# Designing a nanobody against a DUF504 domain-containing protein

The target is a DUF504 domain-containing protein from Thermoprotei: MTRKTILGILKEIRYSQVKNKYRIYIKDRMISQGVKVISGEEIAGITQLDQILLVDGTIIPVHRVLRIEADGKVLIDRSTSPGRR

The starting nanobody, numbered sequentially along its chain, was: EVQLVESGGGLVQPGGSLRLSCAASGVIYGVYLMGWFRQAPGKGREFVATHLRENGGSRTNYADSVKGRFTISRDNAGNSVYLQMNSLRAEDTAVYYCLFVGPNPSNPERAVVYWGQGTQVTVSS

All structures and effects on binding described here were computed, not measured.

## CDR1 and the contacts around it

Round 1 made the edit V113A in CDR3, and predicted affinity decreased. The binder's Val113 had rested against Leu53 on a target strand, whereas the alanine variant could not be placed with confidence. Alanine was probably too short to maintain this hydrophobic contact.

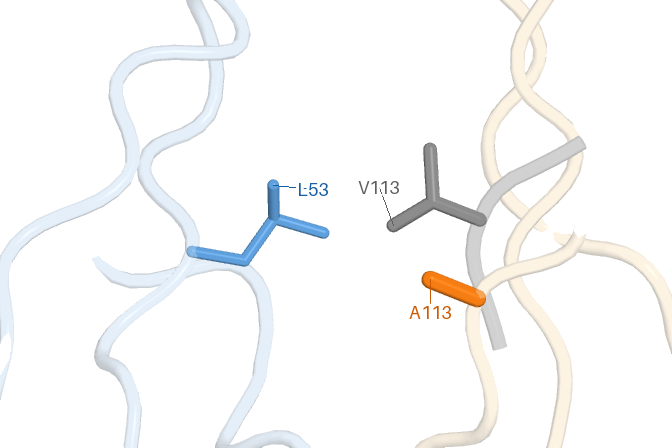
V113A beside target Leu53, with the old side chain in gray, the new one in orange and target residues in blue. In every panel, a dashed line is a polar contact in that particular model; the description keeps to bonds found in a majority of the models.

Y32F, in CDR1, came out behind in the prediction in round 2. The binder's Tyr32 had hydrogen-bonded to the target's Arg14 and to the backbone of its Ala44. With phenylalanine, the binding geometry became uncertain. This edit removes only the hydroxyl, suggesting that the ring alone was not enough.

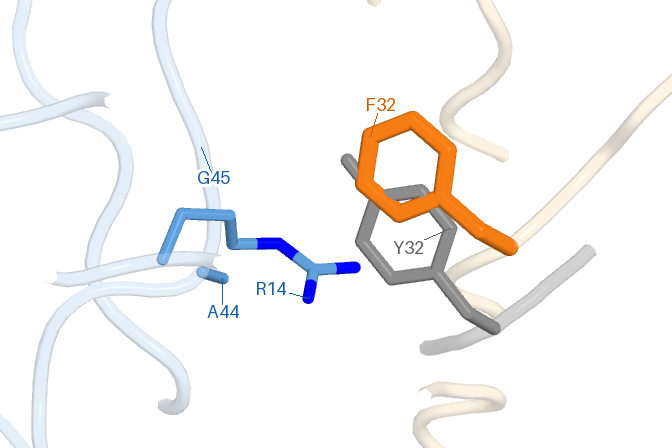
Y32F with target Arg14, Ala44 and Gly45.

In round 3, L33M in CDR1 increased predicted affinity and became the current lead. The binder's Leu33 had only grazed the target's Ala44, Leu53, Leu54 and Val55. Methionine packed against Ala44 and Val55, although the binder's Thr50 stopped packing against target Asp56. A flexible, unbranched side chain may have settled more easily onto this nonpolar patch.

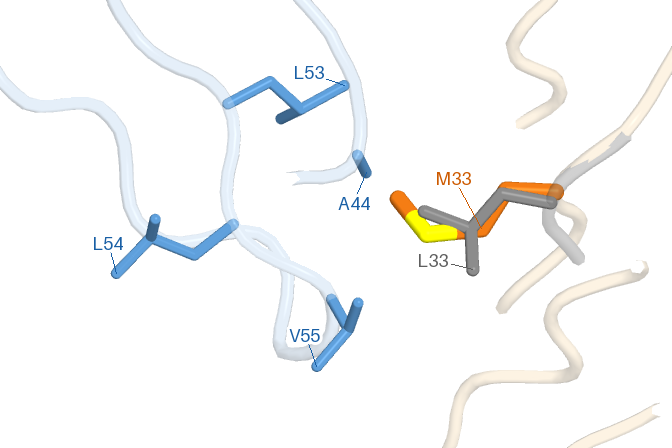
L33M among target Ala44, Leu53, Leu54 and Val55.

## The CDR1 and CDR2 face

Predicted affinity fell in round 4 with R59K in CDR2. The binder's Arg59 had lain against target Glu41 and hydrogen-bonded to its backbone, while lysine merely brushed target Val55. The binder's Asn61 gained a hydrogen bond to the Val55 backbone, but its Met33 lost its packing with target Ala44. Positive charge alone apparently could not replace arginine's reach and broad hydrogen-bonding head.

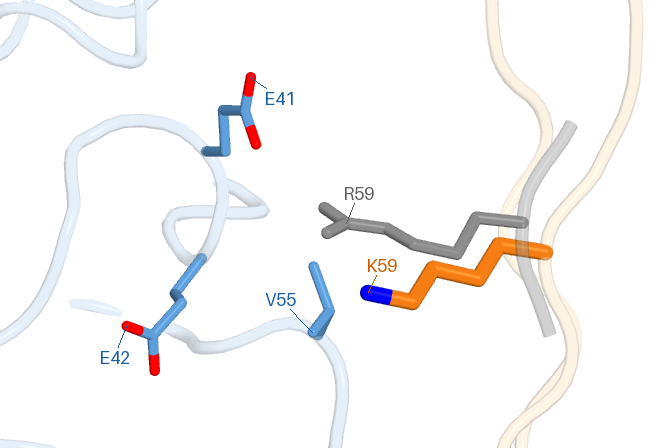
R59K with target Glu41, Glu42 and Val55.

Round 5 tested Y32R, which came out behind the current lead in the prediction. In that lead, Tyr32 packed against target Arg14 and hydrogen-bonded to the backbone of target Ala44. The arginine variant gave no reliable complex, perhaps because it brought two positive charges together. Considered alongside Y32F, this suggested a need for both the ring and the hydroxyl.

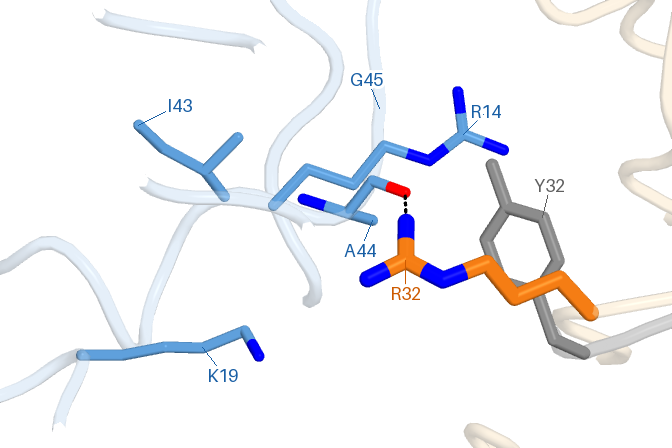
Y32R with target Arg14, Lys19 and Ala44.

T50L in CDR2 brought a large decrease in predicted affinity in round 6. The binder's Thr50 had hydrogen-bonded to the backbone of Val55 in a target loop, and the leucine variant had no dependable binding geometry. Leucine is larger and has no hydroxyl, so it may have crowded the loop while leaving a backbone group without a partner.

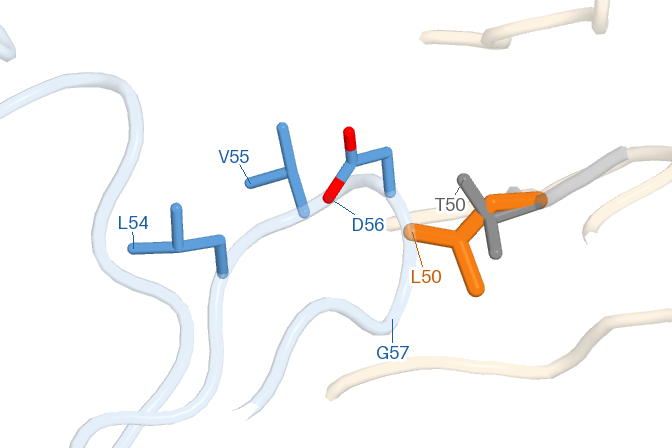
T50L, laid onto the earlier design's pose, with target Leu54, Val55, Asp56 and Gly57.

In round 7, R59N lowered predicted affinity. The binder's arginine had reached target Glu41, but with asparagine the nanobody's placement was unclear. Asparagine can donate hydrogen bonds, yet it was probably too short to make this one. Like lysine, it did not stand in for arginine.

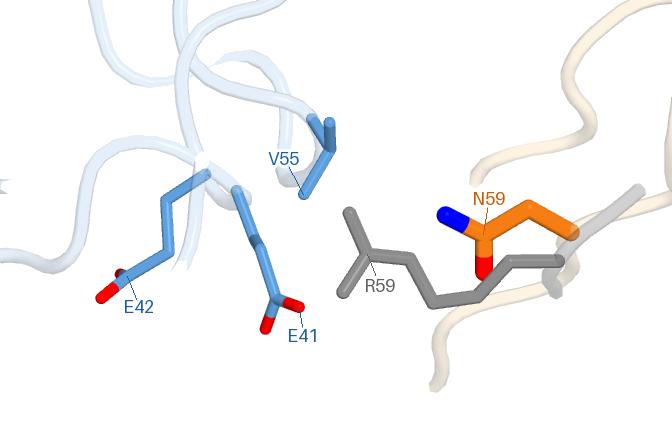
R59N with target Glu41, Glu42 and Val55.

Round 8 combined R59N with V113Y, and the pair came out far behind in the prediction. The original residues had contacted the target's Glu41 and Leu53, respectively, and the variant yielded no trustworthy complex. Because R59N alone had cost less, the tyrosine probably added to the loss. Since alanine had also scored behind valine at position 113, that site seemed to suit a medium-sized nonpolar group.

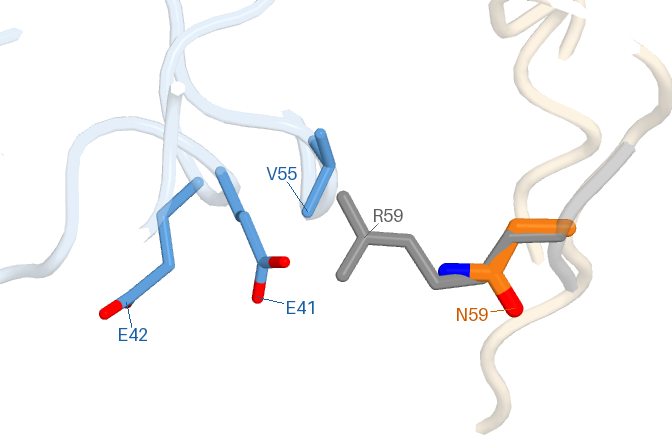
R59N from the double edit, laid onto the earlier design's pose, with target Glu41, Glu42 and Val55.

Predicted affinity dropped sharply with L52P, the CDR2 edit of round 9. The binder's Leu52 had made only glancing contact with target Val55, and the proline variant could not be positioned reliably. So small a contact hardly explained the loss. Proline restricts the backbone and lacks an amide hydrogen, so it may have distorted CDR2.

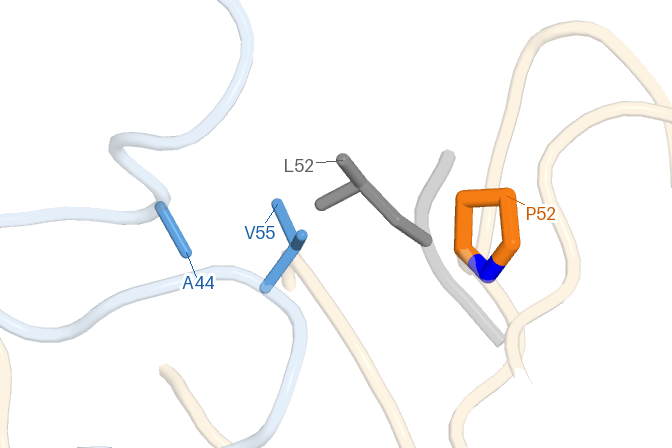
L52P, laid onto the earlier design's pose, with target Ala44 and Val55.

## CDR3 along the target strand

Round 10 introduced N104L in CDR3, leaving predicted affinity about the same. The binder's Asn104 had hydrogen-bonded to Gln48 in a target loop, and leucine packed against that residue instead. One kind of contact seemed to compensate for the other. The current lead kept its asparagine.

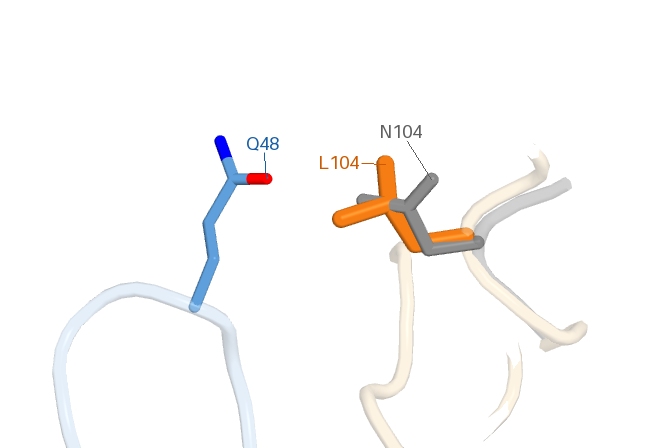
N104L beside target Gln48.

A111L, also in CDR3, came out level in the prediction in round 11 and was not kept. The binder's Ala111 had formed a backbone-to-backbone hydrogen bond with target Ile46. Leucine retained it, added another with target Gln48, and packed against the target's Arg14, Gly45 and Ile46. However, the binder's Arg110 lost its hydrogen bond to the backbone of target Thr47, which may have offset those gains.

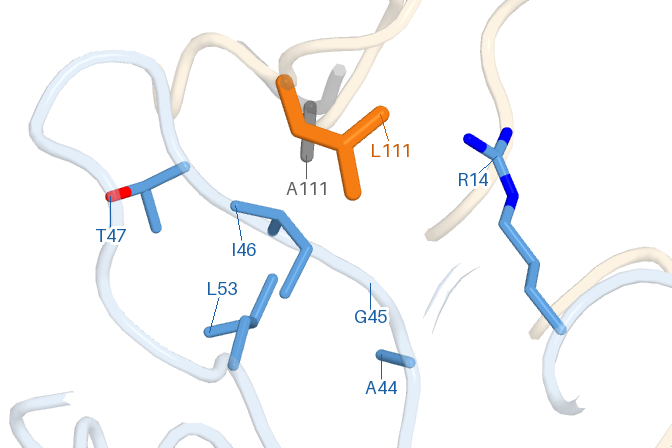
A111L with target Arg14, Gly45, Ile46 and Thr47.

In round 12, V112I in CDR3 made no appreciable difference to predicted affinity, and the current lead stood. The binder's Val112 had no consistent target contact, and isoleucine just skimmed target Gln48. One extra carbon at the margin of the interface probably buried too little surface to matter.

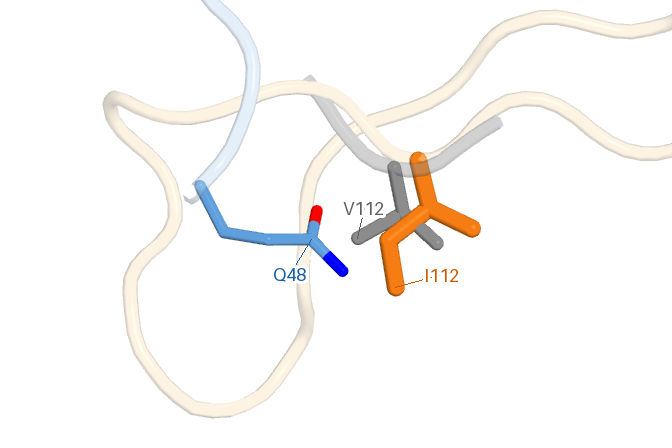
V112I beside target Gln48.

Round 13 paired L52F with A111L, and predicted affinity decreased. The binder's Phe52 packed against target Val55, which leucine had only grazed. Its Leu111 contacted target Gly45 and again added the backbone bond to target Gln48.

Elsewhere, the binder's Asn61 gained a hydrogen bond to the Val55 backbone and its Val112 met Gln48. Its Tyr32, Met33 and Arg110 lost contacts with the target's Arg14, Ala44 and Thr47, respectively. Since A111L alone had been neutral on this lead, the likelier cause was the bulky phenylalanine shifting the fit.

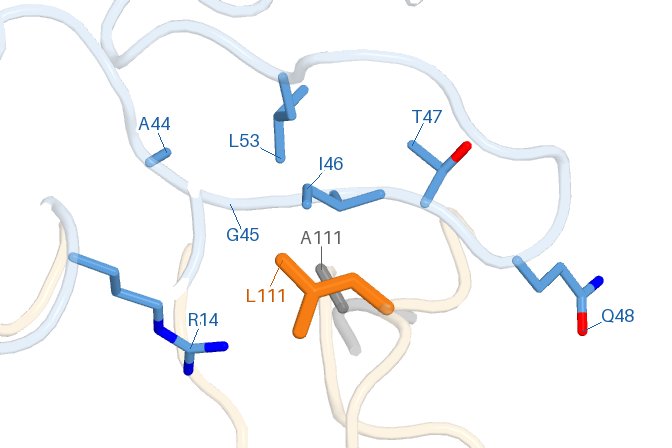
A111L from the double edit, with target Arg14, Gly45, Ile46 and Gln48.

## CDR3 between helix and strand

R53T in CDR2 and E109D in CDR3 together came out ahead in the prediction in round 14, becoming the current lead. Binder position 53 had no stable target contact before or after. The binder's Glu109 had formed a salt bridge with target Lys11 and a hydrogen bond from its backbone to target Arg14. Aspartate kept the salt bridge and packed against Lys11, without the Arg14 bond.

A shorter acid may have sat more snugly against this basic helix, and removing an arginine may have eased repulsion from it. Neither edit was tested alone, so neither could take the credit.

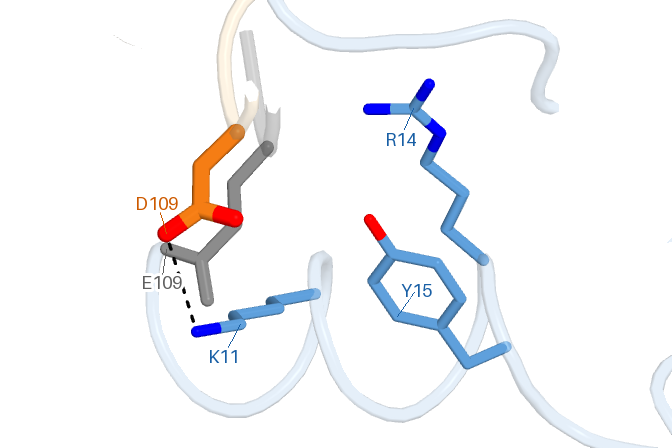
E109D with target Lys11, Arg14 and Tyr15.

Round 15 applied A111L to this lead, and predicted affinity increased, so the edit was carried forward. Leucine preserved alanine's backbone bond to target Ile46, added one to target Gln48, and packed against the target's Arg14 and Gly45. The binder's Asp109 also gained a hydrogen bond to target Tyr15, and this time no contact was lost elsewhere. The value of leucine thus appeared to depend on the edits already present.

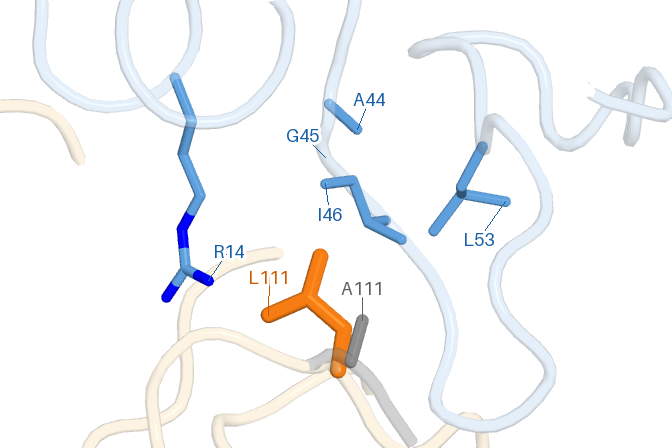
A111L with target Arg14, Ala44, Gly45 and Ile46.

With G102V in CDR3, round 16 came out ahead in the prediction and supplied the next lead. Neither glycine nor valine made lasting contact with the target. Instead, new packing appeared between binder Thr50 and target Asp56, binder Leu111 and target Ile46, and binder Val112 and target Gln48. Valine allows fewer backbone conformations than glycine, so it may have steadied CDR3 in a suitable shape.

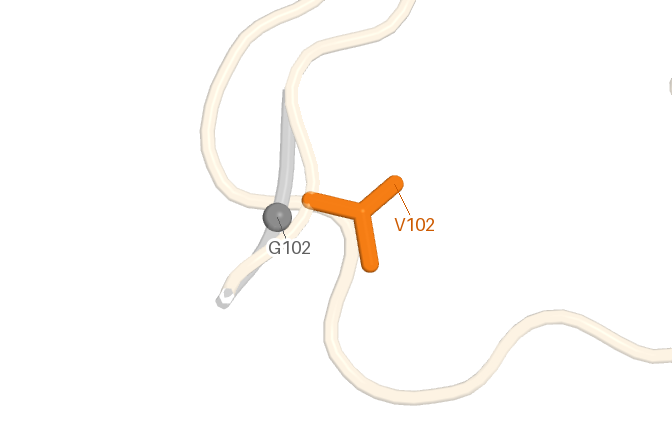
G102V, with no target residue close enough to be drawn.

In round 17, L111V caused a large fall in predicted affinity. The binder's Leu111 had packed against the target's Arg14, Gly45 and Ile46, with backbone bonds to Ile46 and Gln48. Valine packed against target Gly45 and Thr47 and kept only the Ile46 bond.

The binder's Tyr32 lost both its hydrogen bond and its packing with target Ala44, and its Met33 moved from target Leu53 to Ala44. Its Arg59 and Arg110 gained contacts with the target's Glu41 and Thr47, respectively. Unlike alanine and leucine, valine branches next to the backbone, which may have disturbed the fit along the strand.

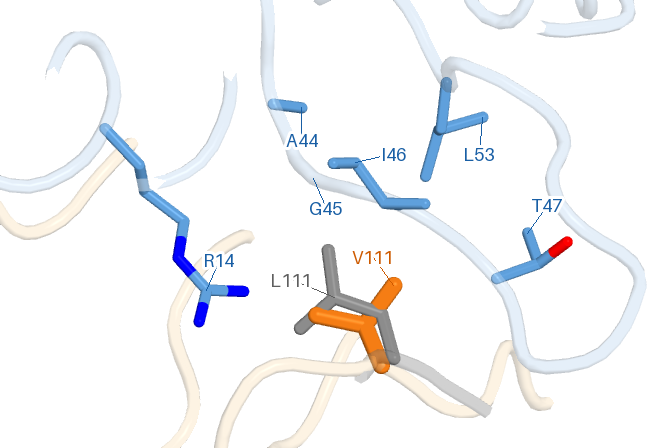
L111V with target Arg14, Gly45, Ile46 and Thr47.

Round 18 combined D109S and V112Y, and the variant came out behind in the prediction. The binder's Ser109 still touched target Lys11, but lacked aspartate's salt bridge to it and the hydrogen bonds to target Arg14 and Tyr15. The binder's Tyr112 packed against target Gln48, as valine had. Losing the acid was a plausible cause, although the two edits were not separated.

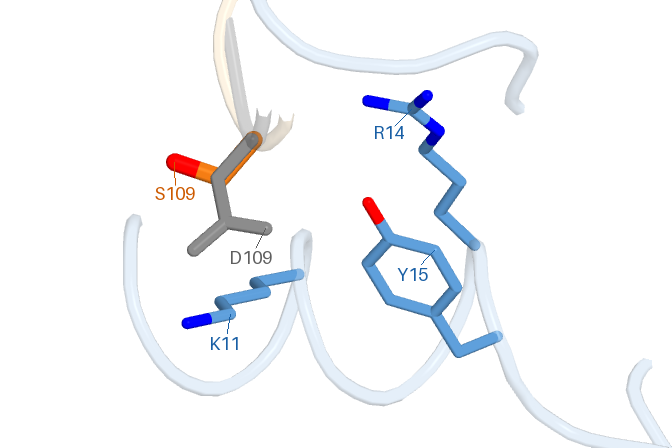
D109S with target Lys11, Arg14 and Tyr15.

## The whole interface

The best design came from round 16 and carried L33M, R53T, G102V, E109D and A111L. It came out far ahead of the starting nanobody in the prediction, with a confidently modelled interface.

Its sequence was: EVQLVESGGGLVQPGGSLRLSCAASGVIYGVYMMGWFRQAPGKGREFVATHLTENGGSRTNYADSVKGRFTISRDNAGNSVYLQMNSLRAEDTAVYYCLFVVPNPSNPDRLVVYWGQGTQVTVSS

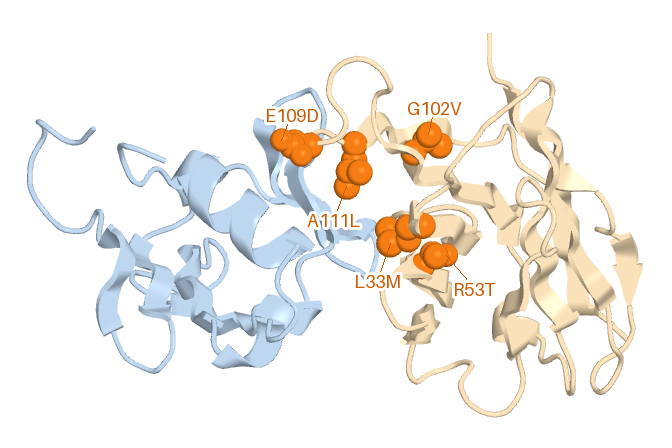
The final complex, with the target in pale blue, the binder in pale orange and the side chains that differ from the start as orange spheres.

Against the target's helix, the predictions favored an acidic residue at binder position 109, with aspartate engaging Lys11, Arg14 and Tyr15. Along the adjoining target strand, they favored leucine at 111, which combined packing with backbone bonds to Ile46 and Gln48, though its benefit appeared only after R53T and E109D. The binder's Arg110, never edited, contacted the target's Ile46, Thr47 and Gln48 and formed a salt bridge with its Asp50.

Around the target's nonpolar Leu53 and Val55, the predictions favored flexible methionine at binder position 33 and the original leucine at 52 and valine at 113. Exposed target backbone called for specific polar partners: binder Tyr32 for Ala44, Thr50 for Val55 and Arg59 for Glu41. Away from direct contact, valine was preferred to glycine at binder position 102.

The changes to avoid, according to the predictions, were above all leucine at binder position 50, proline at 52 and valine at 111. Replacing Tyr32 or Arg59, or shrinking Val113, was also unfavorable. Aromatic rings at 52 or 113 and removal of the acid at 109 looked costly too, but were tested only alongside other edits.